Nanobody replacements against a Flavobacteriales Smr domain

The surface that this nanobody covered on its target, an Smr domain-containing protein from Flavobacteriales, comprised one face of a helix, the loop after it, and neighbouring loop and strand segments. Binding gains and losses were judged by computation, and the structures too were modelled rather than measured.

Target sequence: MKNKIDLHGLSHENALIQVEEFLLMNSFRNDLELELITGNSPKLQEKIINRILNKHNYTYYIPEYNRGMMYITDSKIY

Starting nanobody: EVQLVESGGGLVQAGGSLRLSCVASGITISTNAMAWYRQPPGNERDWVATIYLDRTYYADSVKGRFTVSRDNAKNTLYLQMNSLEPEDTATYYCWDRNNRIWGQGTLVTVSS

Backbone model:
Amino acid sequence: MKNKIDLHGLSHENALIQVEEFLLMNSFRNDLELELITGNSPKLQEKIINRILNKHNYTYYIPEYNRGMMYITDSKIY
Amino acid sequence: EVQLVESGGGLVQAGGSLRLSCVASGITISTNAMAWYRQPPGNERDWVATIYLDRTYYADSVKGRFTVSRDNAKNTLYLQMNSLEPEDTATYYCWDRNNRIWGQGTLVTVSS
Repeated sequence: MKNKIDLHGLSHENALIQVEEFLLMNSFRNDLELELITGNSPKLQEKIINRILNKHNYTYYIPEYNRGMMYITDSKIY
Repeated sequence: EVQLVESGGGLVQAGGSLRLSCVASGITISTNAMAWYRQPPGNERDWVATIYLDRTYYADSVKGRFTVSRDNAKNTLYLQMNSLEPEDTATYYCWDRNNRIWGQGTLVTVSS
């Protein structure tokens, strides 16, 4: 499942709300991949990681070729 | 030992109701994102509902018919299923997002 959310231009609080609601409403199988367009905002990315991804045990990466993007994935624990 | 144990499944006529329970032991679920999934015969697990704190979310196919809830004192997650249809036939699983733990499942069969 590939999904994309453009957070560019949102306040940080509205961006956090949108990301968390999407993840909770789309708590799907372990093949989740969510693409976030954060813009080059390390503070927003840090808030997403610390307040949402770590809390709900999601994994992520930020591509070296585009620091304005962030990919959220759902990994299995076996 | 950490476990999620579902119960309450069974055979029910179309239009009927069932309430599923998921009892957690070895962990406290009160602040975790908890979900119900179901696996119809011969198919993959599909998301049904999620509860996180006071927020609830539902798959379109069950919205208005199913209600997820939690009793923190009993460390128990519930799924109230009303207006059941044959298409709701599945094994229902409880999922703890934070610990990534599945229950063993409880079978619900809805006959027409």

Numbering runs sequentially along each chain, not by an antibody scheme. Initially, the binder's CDR2 lay over target E20, L24 and M25, its framework met target F28 and R29, and its CDR3 reached target H56, N57 and D74.

The first mutant combined R55W in CDR2 with N98D in CDR3, and came out ahead in the prediction. Binder R55 had formed a salt bridge with target E20, whereas the tryptophan lay against I17, E20 and E21 on the helix. Binder D98 kept the asparagine's backbone hydrogen bond to target N57, adding a salt bridge to K55 and a hydrogen bond to H56. Either the broader helix coverage or the new charge pair could have helped. This became the running best.

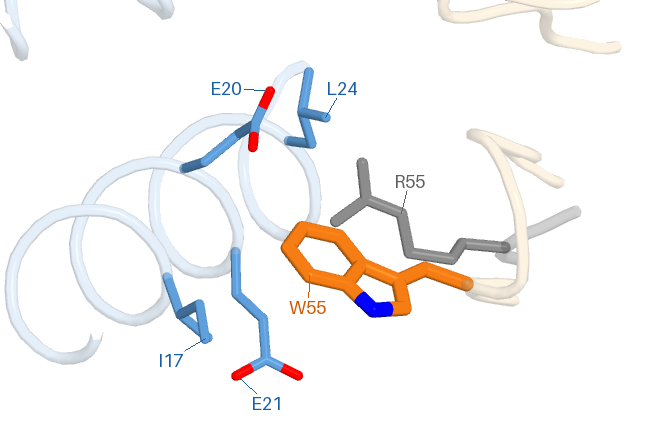
R55W beside target I17, E20, E21 and L24, with the old side chain gray, the new one orange and target residues blue. The close-ups each come from a single predicted structure, whose polar contacts are dashed; a bond that most other predictions lack is treated as absent in the text.

With W55N, W95L, R97Y and D98E, predicted affinity decreased sharply. The model could not place this mutant reliably, so its new contacts were unknown. The replacements removed the binder's tryptophans from the target helix and I77, took away the charge paired with target D74, and lengthened the acid facing target K55. None could be blamed individually.

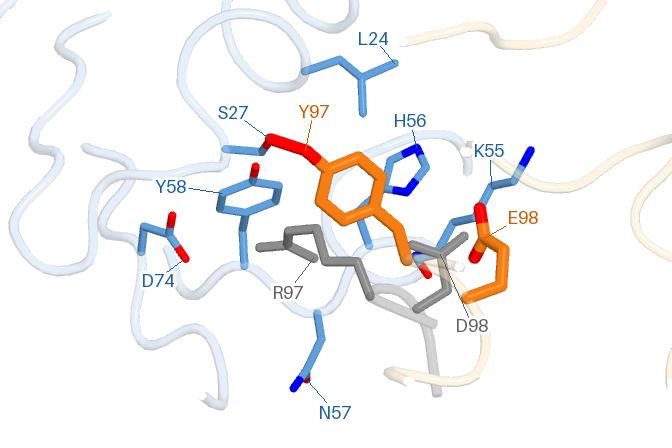
R97Y and D98E near target K55, H56, N57, Y58 and D74.

A33D, T50M, Y57T and R100M together came out far behind in the prediction, without a dependable pose. Binder A33, T50 and Y57 had all been near target L24, while R100 had paired with target D74. Putting a carboxylate beside a leucine may have been costly, but the other replacements confounded that reading.

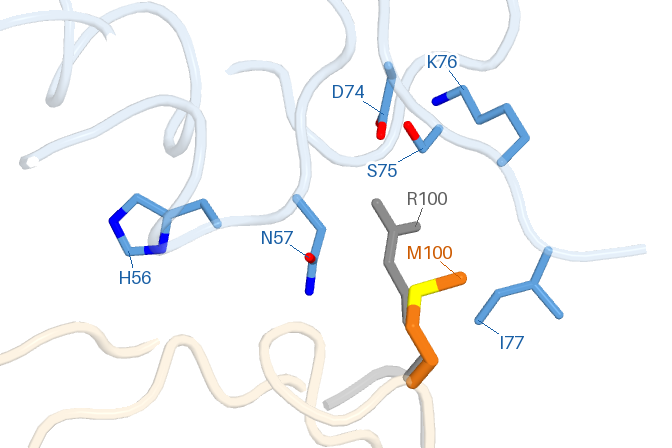
R100M laid onto the earlier design's pose, near target N57, D74, S75 and I77.

The combination T31N, L53E, R97K and R100L increased predicted affinity. Binder K97 preserved the arginine's salt bridge to target D74 and hydrogen bond to the H56 backbone, and added packing on H56 and a backbone bond to N57. Binder L100 gave up its predecessor's salt bridge to D74 and rested against target N57 and I77. Position 31 kept its backbone bond to target K55, and position 53 made no lasting contact either way. One cation at D74 was apparently enough, and all four replacements entered the running best.

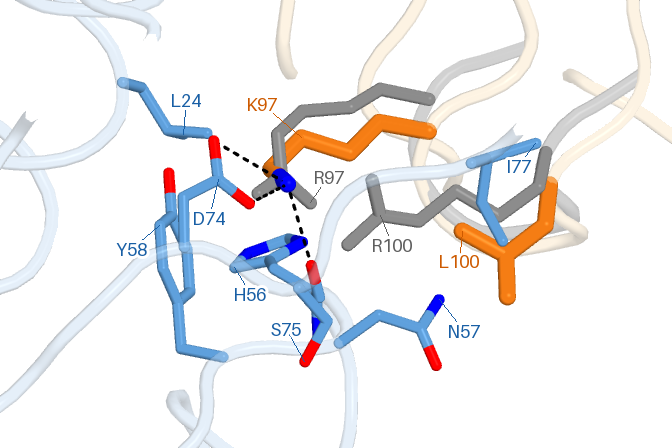
R97K and R100L with target H56, N57, Y58, D74 and I77.

D98S alone fell behind in the prediction. The serine hydrogen-bonded to the backbone of target K55, but lost the salt bridge to its side chain and the contacts with H56. New hydrogen bonds elsewhere did not compensate, suggesting that the aspartate itself mattered.

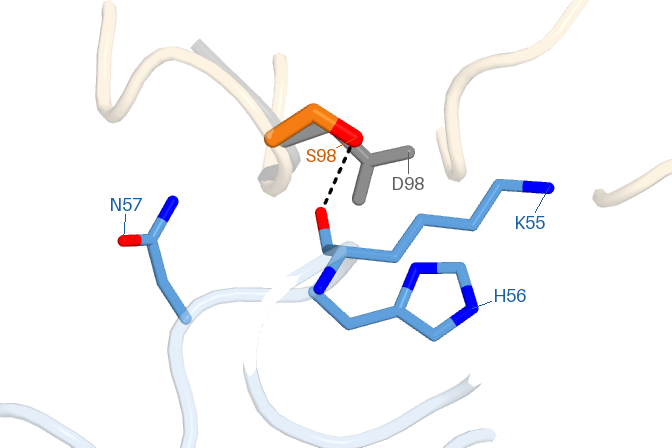
D98S beside target K55, H56 and N57.

D98F, also alone, brought a large decrease in predicted affinity and left no trustworthy pose. Phenylalanine could neither pair with target K55 nor hydrogen-bond to H56 through its side chain. Since serine had cost less, the ring's bulk or lack of polarity probably added to the penalty.

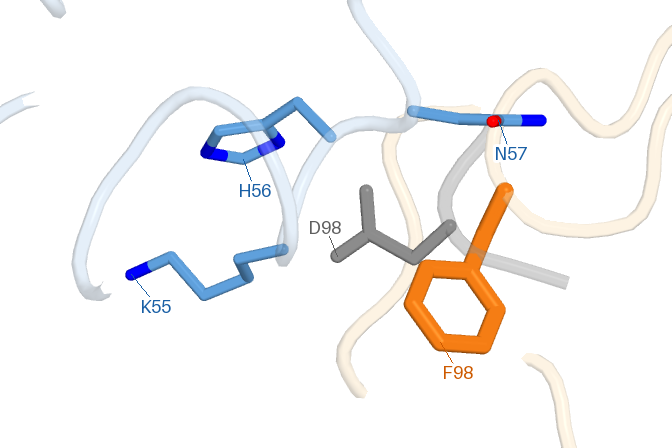
D98F beside target K55, H56 and N57.

Pairing N31E with K97W put the design far behind in the prediction, with its placement uncertain. Binder position 31 had bonded through its backbone, which glutamate could in principle still do. The likelier problem was exchanging a flexible lysine, paired with target D74, for a large neutral ring.

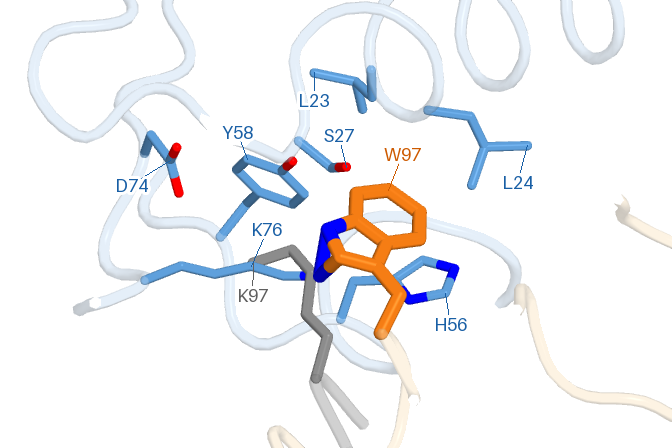
K97W among target L24, H56, Y58 and D74.

For W55Y with K97D, predicted affinity dropped steeply, and no reliable complex emerged. Tyrosine offered the target helix a smaller aromatic face, while aspartate put a negative charge where the binder had met target D74. Repulsion was a plausible cause, though this pair did not isolate it.

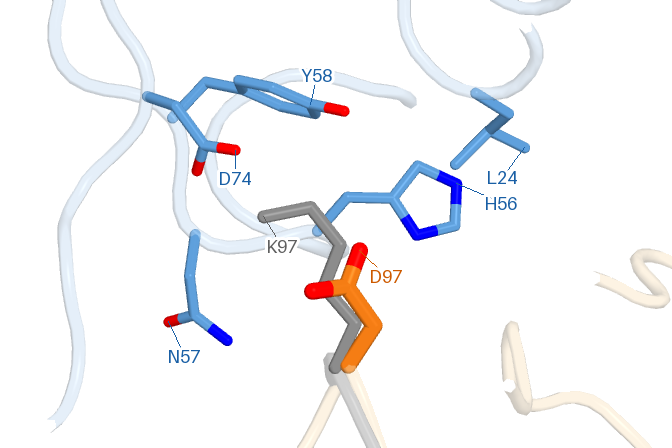
K97D laid onto the earlier design's pose, near target H56, Y58 and D74.

A mutant carrying A33Q, K97I, D98E and L100T came out far behind in the prediction. It lacked a credible pose, so only the old contacts offered clues. Isoleucine could not sustain the salt bridge to target D74, glutamate changed the reach toward K55 and H56, and threonine offered less hydrophobic surface to I77. The running best stood.

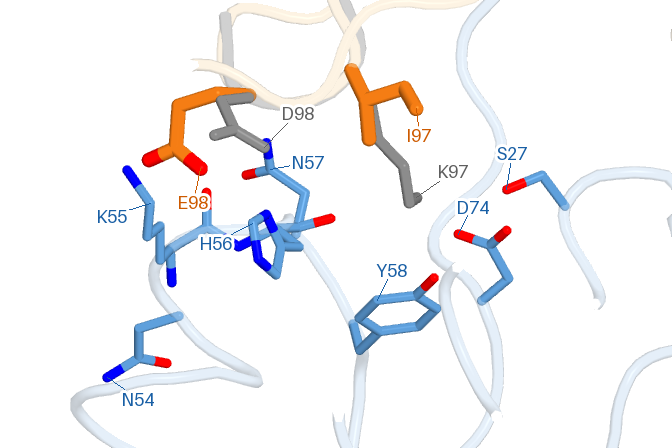
K97I and D98E laid onto the earlier design's pose, near target K55, H56, Y58 and D74.

Predicted affinity decreased with D98N and L100I. Binder N98 still hydrogen-bonded to target H56 but had no charge to pair with K55, and binder I100 touched target N57 without reaching I77. Binder N31 also lost its bond to K55. As with serine, hydrogen bonding seemed an incomplete substitute for the charge, although the isoleucine may have shared the cost.

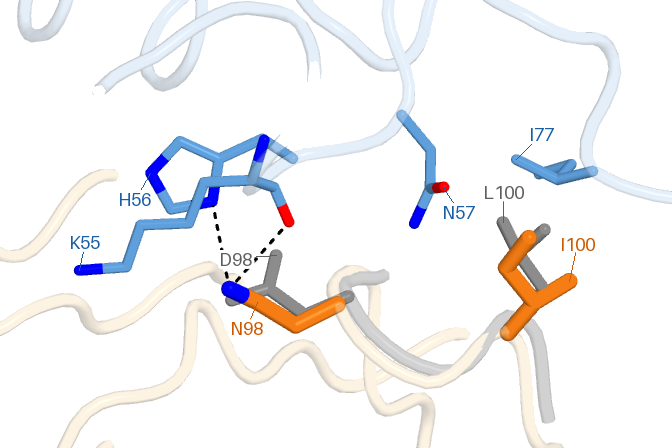
D98N and L100I with target K55, H56, N57 and I77.

Y57L, a single replacement in CDR2, came out ahead in the prediction. The tyrosine had spread over target E21, L24 and M25, whereas the leucine touched only M25. Elsewhere, however, binder A35 and T50 gained contact with target F28, and binder W47 with R29. The smaller side chain may have let the nanobody settle closer to that loop. This mutant became the running best.

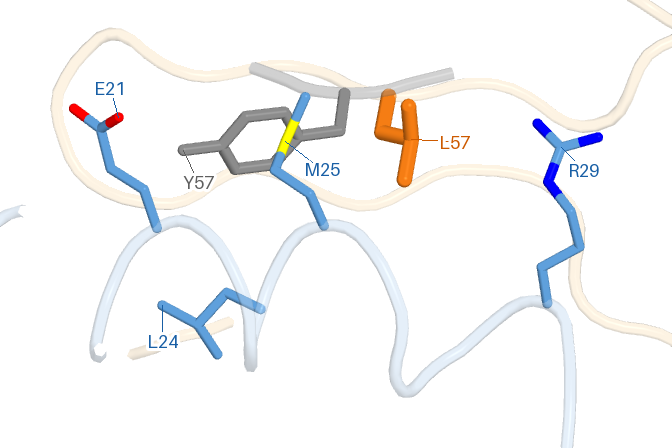
Y57L near target E21, L24, M25 and R29.

N31D with L57I lowered predicted affinity. Both residues kept their direct contacts, with target K55 and M25 respectively. Yet binder A35 lost target F28, and binder W47 and D60 lost their packing and salt bridge with R29. Isoleucine's branching near the backbone might have disturbed the seating, but the added charge at position 31 could not be excluded.

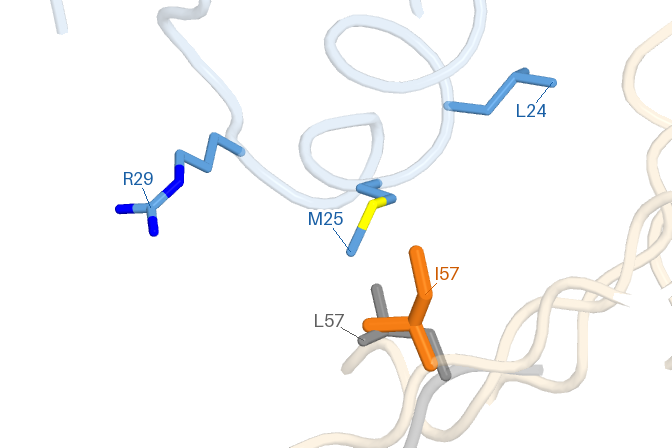
L57I near target L24, M25 and R29.

When L57I was combined with K97V, the mutant finished far behind in the prediction. Binder I57 still touched target M25, but V97 met only target K76, abandoning the lysine's contacts with F28, H56, N57, Y58 and D74. Other packing on the F28 loop also loosened. Because the preceding isoleucine mutant had suffered less, losing the lysine probably explained much of the drop.

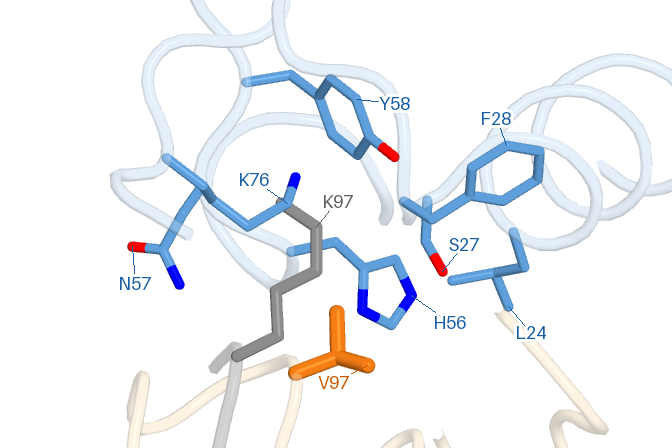
K97V with target F28, H56, N57, Y58 and K76.

A33I in CDR1 left predicted affinity essentially unchanged. Alanine had only grazed target L24 and H56, while isoleucine packed against both and against F28. Meanwhile binder A35, Y52 and W55 lost packing on target F28, K55 and E20, respectively. The extra bulk seemed to redistribute contact without net benefit, and the running best kept its alanine.

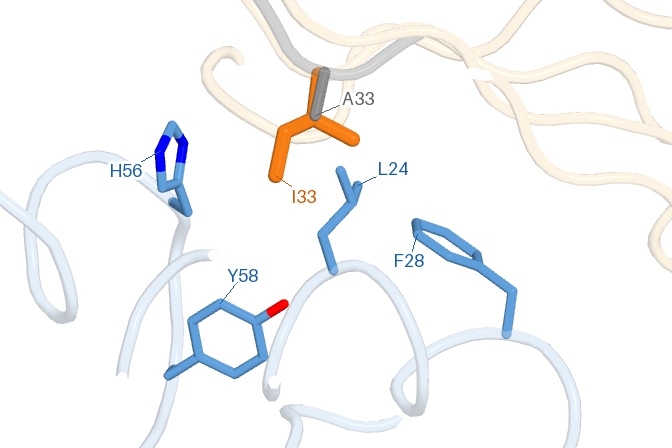
A33I among target L24, F28, H56 and Y58.

W55R, K97R, D98N and L100R, which restored the starting residues at those positions, decreased predicted affinity greatly. The pose shifted. Binder R55 paired with target E20, and both CDR3 arginines paired with D74, but N98 had no stable contact and binder A35 and W47 came off target F28. Those salt bridges apparently could not make up for the lost packing and the lost link to target K55.

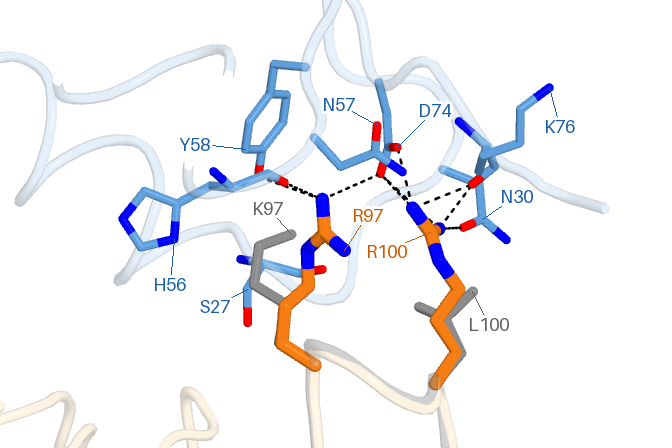
K97R and L100R near target S27, H56, Y58, D74 and K76, with the old binder laid onto the new pose.

A35Y with D98W landed far behind in the prediction, and the model found no convincing arrangement. Binder A35 had sat directly against target F28, where a tyrosine might not fit. Tryptophan removed the charge facing target K55 and echoed the phenylalanine result, so either replacement could have been responsible.

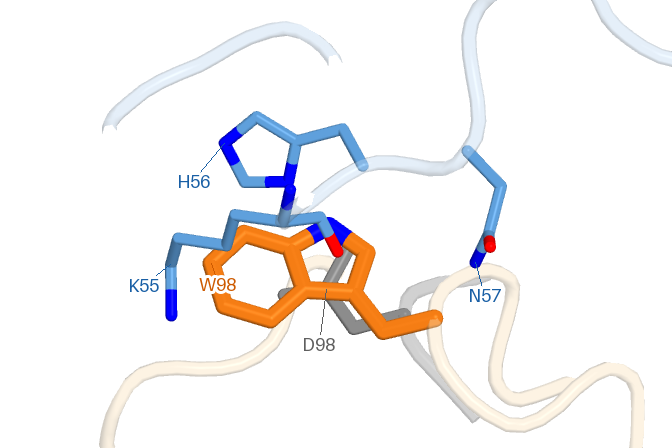
D98W laid onto the earlier design's pose, beside target K55, H56 and N57.

The best design overall was therefore the Y57L mutant, which also carried T31N, L53E, R55W, R97K, N98D and R100L. It came out far ahead of the start in the prediction, with moderate confidence in its modelled interface.

Final nanobody: EVQLVESGGGLVQAGGSLRLSCVASGITISNNAMAWYRQPPGNERDWVATIYEDWTLYADSVKGRFTVSRDNAKNTLYLQMNSLEPEDTATYYCWDKDNLIWGQGTLVTVSS

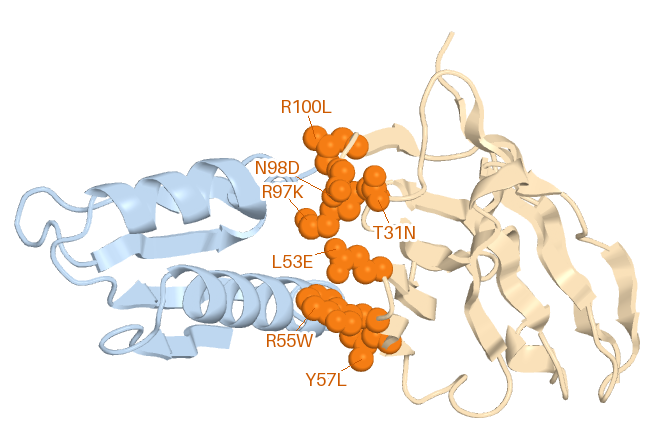
The final complex, with the target pale blue, the binder pale orange and side chains that differ from the start as orange spheres.

For this target, the predictions favored two opposite charges side by side in CDR3: lysine at binder position 97, reaching past target H56 and Y58 to D74, and aspartate at 98, meeting target K55 and H56. Arginine at 97 kept the salt bridge, but every mutant without a cation there did very poorly, always alongside other replacements. The single replacements at 98 argued more directly against losing the acid or adding an aromatic ring.

Around that pair, the predictions favored packing: binder Y52 and W55 over target E20 and L24, leucine at 57 against M25, and leucine at 100 against I77, although W55 and L100 were never tested alone. Binder A35, W47, T50 and W95 surrounded target F28, and binder D60 paired with R29. Designs that put isoleucine at 57 or 100, or traded this packing back for arginine salt bridges, were disfavored, and extra hydrophobic bulk at 33 brought no predicted gain.